Designing a minibinder against a glutaredoxin family protein

The starting design is a helical minibinder of 92 residues, set against an arginine-rich face of a glutaredoxin family protein from a Thermoleophilia bacterium.

Target sequence: MPESPLLTVYTAHNCSLCDDVREVLEPLAPELSLRVEWVHIDGDPELEARWREQIPVGVLEGRRVFKYRVNEHQLRLRIARLRGNP

Starting design: DDLSELEILDLLDAVQDELDPYFEAFRRALEASGDPDSPEVMREFRASKRRALELTGLSPSRRSLEVILIEMDNNFPTEPSRRVYERMRRML

Here is the predicted structure of the unmutated complex.
Amino acid sequence: MPESPLLTVYTAHNCSLCDDVREVLEPLAPELSLRVEWVHIDGDPELEARWREQIPVGVLEGRRVFKYRVNEHQLRLRIARLRGNP
Amino acid sequence: DDLSELEILDLLDAVQDELDPYFEAFRRALEASGDPDSPEVMREFRASKRRALELTGLSPSRRSLEVILIEMDNNFPTEPSRRVYERMRRML
Repeated sequence: MPESPLLTVYTAHNCSLCDDVREVLEPLAPELSLRVEWVHIDGDPELEARWREQIPVGVLEGRRVFKYRVNEHQLRLRIARLRGNP
Repeated sequence: DDLSELEILDLLDAVQDELDPYFEAFRRALEASGDPDSPEVMREFRASKRRALELTGLSPSRRSLEVILIEMDNNFPTEPSRRVYERMRRML
């Protein structure tokens, strides 16, 4: 049973959609014991080429679970399942 | 109608790469028109919905359609698309 699932969010500076996602995740992450890794793509050619047109994008346990905006209710459902709380 | 919201999400996640072009086409049509009631926007909306149902095998239940619409909204990077999402959600 995973204790602290990891959500990786690819983000960049000067990104209002990224700021919106951060506002949703900041209070939610501690409530759900969710680890959030923010990966800034700025200045990294490989990450820029891969993600620039898709940011903010969230990857949970190797699967993309949101692009551009995150739905809090759906994220709660996904995390609850990982913890075995159906 | 029998599937939970999470089960529907799992099916949509599994086909997300094939859905992306459809959701992108709907977004582009809306950005070009600015009118969610235009024939072009409605055509792309219906195409996205149809394709999601085809790829997942979901029945067109209210729950399935609402989850599909949320996924379409999550792929919209601009504010006009959010207002369109709310309008189309009320039309389900």

Along the binder's first helix, E5 hydrogen-bonds to target H73, while L6 and L9 lie against the target helix bearing Q74, L77, R78 and R81. The binder's D10, D13 and D20 form salt bridges with target R81, R78, R64 and K67. Its third helix and the following loop meet target K67, Y68, R69 and N71.

All structures and binding outcomes here are computed, not measured. Below, residues belong to the binder unless marked as the target's.

Step 1. Is E5→L with L6→R an improvement on the starting design?

Prediction: No, a large step backward. The variant has no reliable modelled placement, so its contacts are unknown. Leucine cannot make E5's hydrogen bond to target H73, and arginine would put a positive charge where L6 nestles against target L77, R78 and R81. Either could be costly.

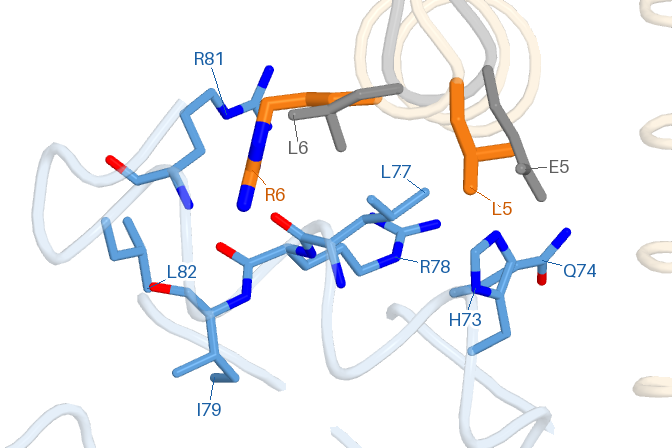
E5→L and L6→R overlaid on the earlier pose, with old side chains gray, new ones orange and target residues, including H73, L77, R78 and R81, blue. The close-ups each come from a single predicted structure, whose polar contacts are dashed; the discussion ignores those that don't recur across predictions.

Step 2. Is L9→F with D10→S likely to gain or lose affinity?

Prediction: Likely to lose affinity. L9 rests against target Q74 and R78, but phenylalanine keeps only Q74. Serine gives up D10's salt bridge to target R81. Poorer fit and lost charge pairing may together outweigh a new hydrogen bond from E71 to target Q74.

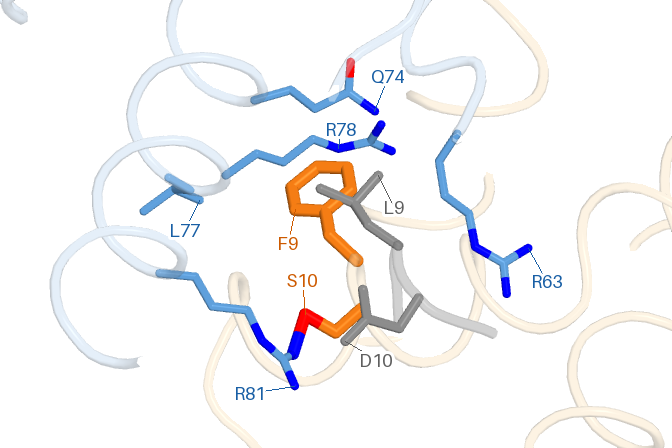
L9→F and D10→S beside target R63, Q74, L77, R78 and R81.

Step 3. What happens to binding with E5→D and I70→M?

Prediction: Binding probably deteriorates. Aspartate keeps the charge but is a carbon shorter, and it only grazes target H73 and L77, losing the hydrogen bond. Reach may therefore matter at position 5, though position 70 also changes partners, from target N71 to Q74.

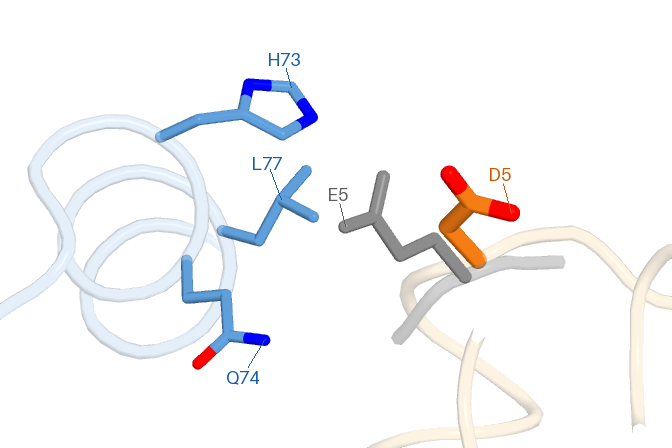
E5→D beside target H73, Q74 and L77.

Step 4. Would E5→A with N74→D hurt binding?

Prediction: Yes, modelled binding suffers badly, and no dependable complex emerges. Alanine removes the group that bonds to target H73. N74 has only glancing contacts around target K67 to Q74, but a charge there could carry its own cost.

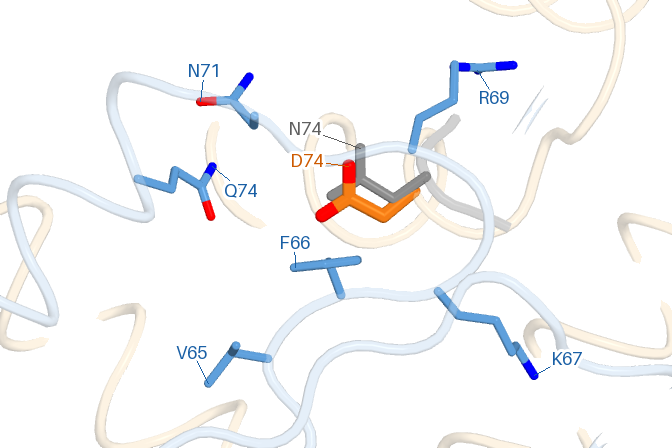
N74→D near target K67, R69, N71 and Q74.

Step 5. Does D73→L with T78→Y improve on the best design so far?

Prediction: Yes, a large improvement, and both mutations carry forward. Position 73 loses its salt bridge to target R69 but keeps its backbone hydrogen bond. Y78 adds another backbone bond to that arginine, which T78 only brushed. E71 and N74 gain hydrogen bonds to target Q74, while I70 leaves target N71 and R82 no longer crowds the like-charged target R69. The pair seems to seat this region better, though neither mutation can be credited alone.

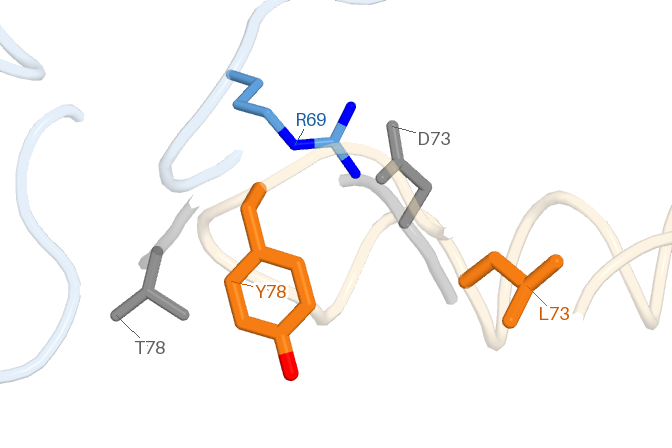
D73→L and T78→Y around target R69.

Step 6. Should D13→P with N75→Q raise or lower affinity?

Prediction: Affinity is expected to fall sharply. Proline touches target R63 but forfeits D13's salt bridge to target R78. It may also distort the helix, which would fit Q16 losing its bond to the backbone of target R64. Q75 still meets target K67, without N75's hydrogen bond.

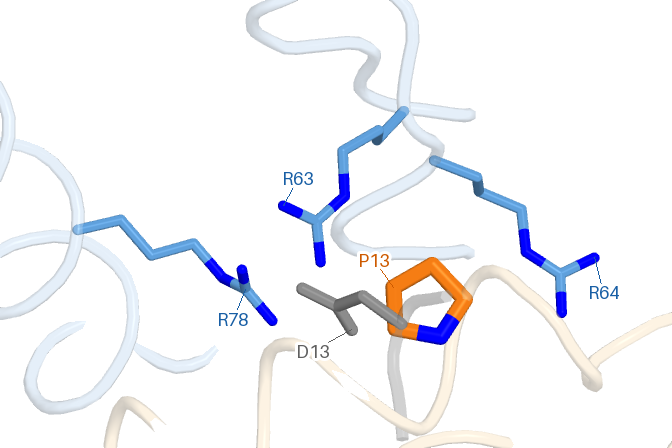
D13→P beside target R63, R64 and R78.

Step 7. How does binding respond to E71→H with E79→D?

Prediction: It probably deteriorates a great deal. E71 hydrogen-bonds to target Q74, whereas histidine finds no lasting partner. Position 79 only skims target R69 either way. D20 gains a salt bridge to target K67, but Q16 and N75 lose their hydrogen bonds, suggesting a disturbance across the interface.

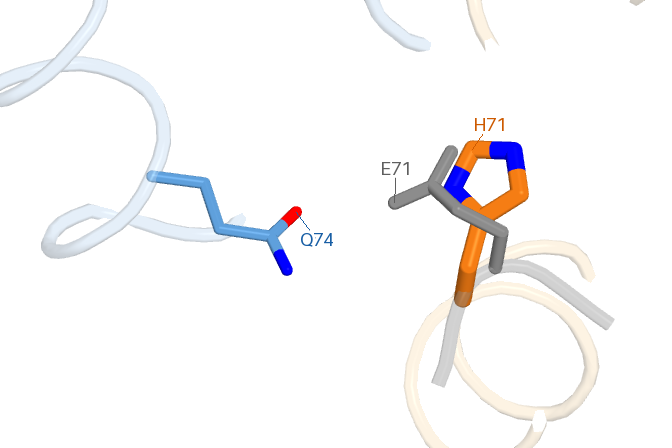
E71→H beside target Q74.

Step 8. Is there any harm in Q16→N with N75→S?

Prediction: No, the pair helps computed binding, and both mutations stay. Like glutamine, N16 lies against target R64 and bonds to its backbone. Serine drops N75's hydrogen bond to target K67, while D20 gains a salt bridge to that lysine. The exchange may help, although a similar one accompanies the loss in step 7, so the contacts do not fully explain the gain.

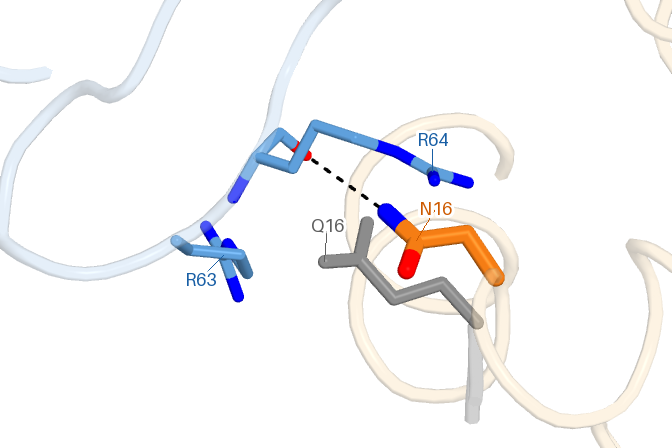
Q16→N beside target R63 and R64.

Step 9. Does L6→A with D17→I beat the best design so far?

Prediction: Yes, an improvement, and both are kept. Of leucine's partners, target L77, R78 and R81, alanine retains only R81. However, L9 now reaches target L77, D10 leans against target R81, and E71 forms a salt bridge with target R78. A smaller residue may let its neighbors settle closer. Position 17 stays at the fringe of target R64, and its contribution is unclear.

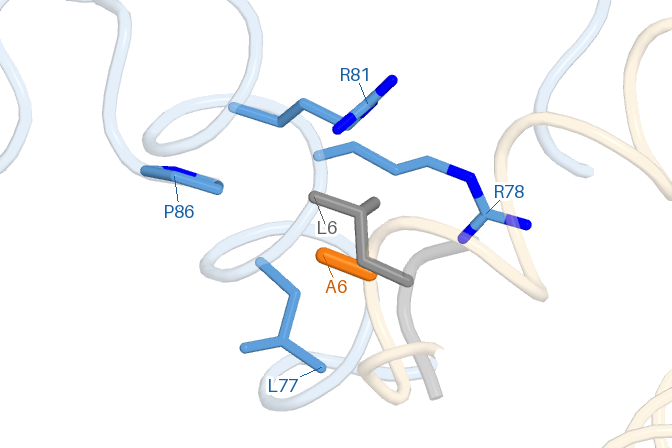
L6→A beside target L77, R78, R81 and P86.

Step 10. Is affinity likely to rise or fall with E5→G and F76→Y?

Prediction: Likely to fall steeply. Glycine loses the hydrogen bond to target H73 and most of the contact with target L77, and it tends to loosen helices. Y76 preserves the backbone bond to target R69, so position 5 is the more visible suspect, though the added hydroxyl could matter too.

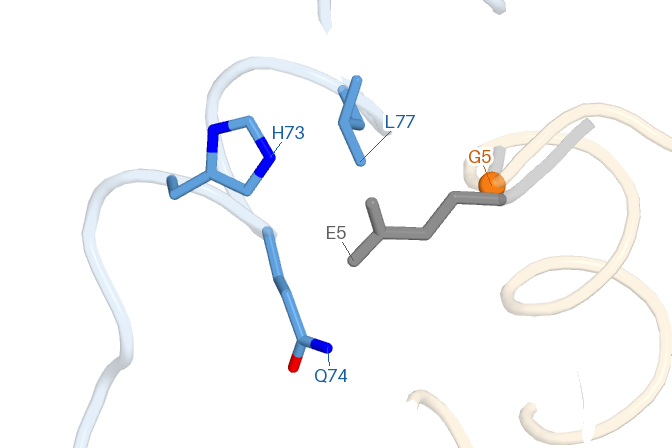
E5→G beside target H73, Q74 and L77.

Step 11. What happens when the binder carries D10→S and E71→R?

Prediction: Binding probably gets much worse, and the binder cannot be placed with confidence. In the best design so far, D10 pairs with target R63 and R81, and E71 with target Q74 and R78. Removing both acids and adding an arginine plausibly turns attraction into repulsion.

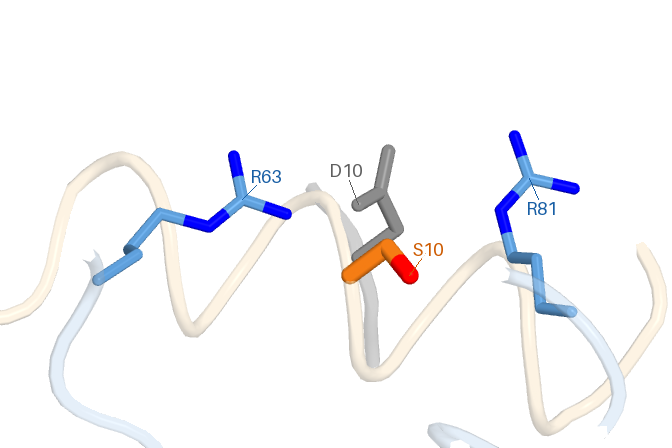
D10→S overlaid on the earlier pose, beside target R63 and R81.

Step 12. Before ordering D10→E with P80→T, should we expect it to hurt?

Prediction: Yes, modelled binding suffers. Glutamate keeps the salt bridge to target R81 but loses the one to target R63, and T80 lacks proline's faint contact with target R69. L73 and F76 lose their backbone bonds to target R69, and P77 leaves target Y68, perhaps because P80 helps shape the loop. New contacts from E7, N74 and S75 apparently do not compensate.

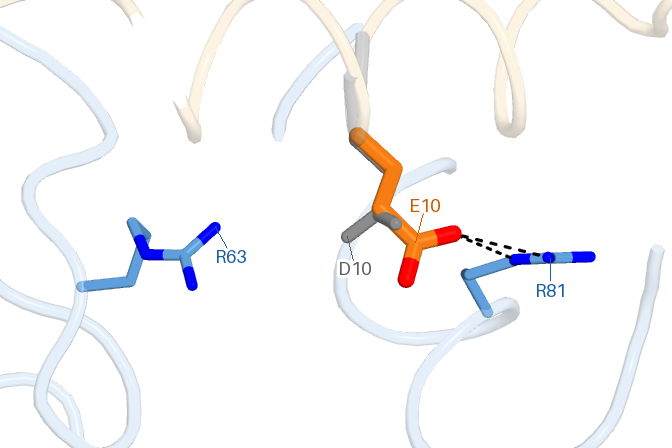
D10→E beside target R63 and R81.

Step 13. Is L9→D with E24→R an advance on the best design so far?

Prediction: No, a major setback, with no trustworthy bound arrangement. L9 fits against target Q74, L77 and R78, while E24 has no stable target contact. Despite the positive charge nearby, this spot probably needs a nonpolar side chain, since burying aspartate means stripping away its water.

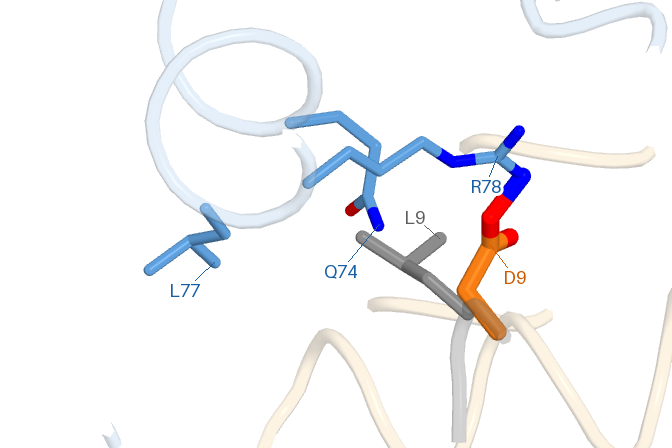
L9→D beside target Q74, L77 and R78.

Step 14. Would I17→R with D20→Q gain or lose affinity?

Prediction: A large loss is expected, and the binder's position becomes uncertain. Neutral glutamine cannot replace D20's salt bridges to target R64 and K67. Arginine at position 17, where isoleucine only brushes target R64, could add repulsion at the same patch.

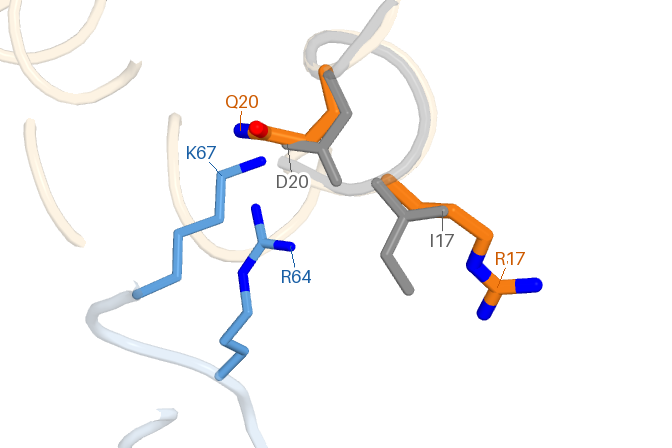
I17→R and D20→Q overlaid on the earlier pose, beside target R64 and K67.

Step 15. What do E7→K and P77→S do to binding?

Prediction: Binding probably weakens. E7 hardly meets target R81, but lysine presses against it, bringing like charges together. Serine maintains proline's contact with target Y68. Repulsion is a reasonable explanation, possibly alongside a more flexible loop.

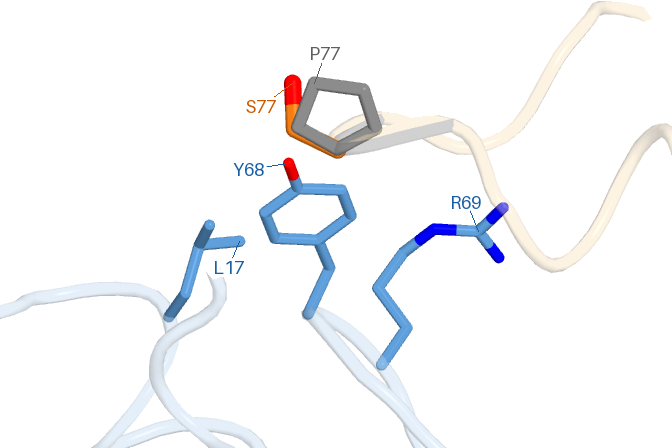
P77→S beside target L17, Y68 and R69.

Step 16. Does R46→K with E79→K damage binding?

Prediction: No, it is computed to be essentially neutral, and the pair is not carried forward. Position 46, in the second helix, makes no regular target contact before or after. Position 79 remains marginal to target R69, which may be why even a charge reversal is tolerated.

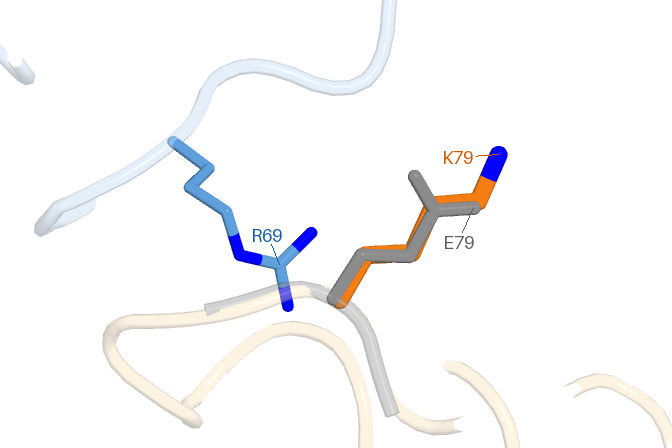
E79→K near target R69.

Step 17. Is N16→Q with F76→N better than the best design so far?

Prediction: No, far worse, and no convincing complex is found. N16 bonds to the backbone of target R64, but glutamine does so in earlier designs too, which points suspicion toward F76→N. F76 holds target R69 through a backbone hydrogen bond, so its ring may matter indirectly, by supporting the loop.

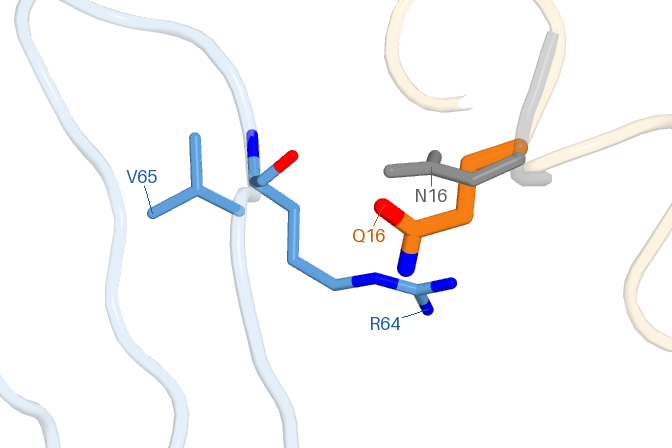
N16→Q overlaid on the earlier pose, beside target R64 and V65.

The best design overall comes from step 9. It carries L6→A, Q16→N, D17→I, D73→L, N75→S and T78→Y, has a confidently modelled interface, and is predicted to bind far better than the start.

Final design: DDLSEAEILDLLDAVNIELDPYFEAFRRALEASGDPDSPEVMREFRASKRRALELTGLSPSRRSLEVILIEMLNSFPYEPSRRVYERMRRML

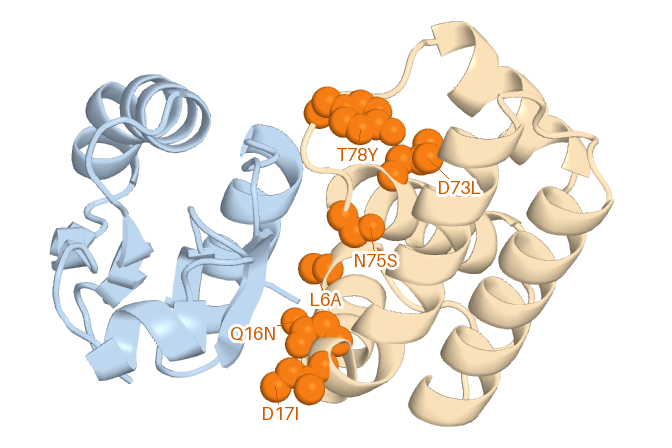
The final complex, with the target pale blue, the binder pale orange and side chains that differ from the start shown as orange spheres.

So what does this target want? The predictions favor well-placed acids: D10 facing target R63 and R81, D13 and E71 facing target R78, and D20 facing target R64 and K67. They also favor E5 reaching target H73, a nonpolar L9 against the target's helix with a small A6 nearby, N16 bonding to the backbone of target R64, and E71 and N74 bonding to target Q74. Around target R69, they favor backbone hydrogen bonds from the bulky L73, F76 and Y78, with P77 resting on target Y68.

Because the mutations come in pairs, each single-position preference is an inference. Taken together, the predictions argue against removing or resizing the interface acids, placing positive charges close to the target's arginines, adding charge or bulk at position 9, putting proline or glycine in the first helix, and replacing the loop's phenylalanine or prolines.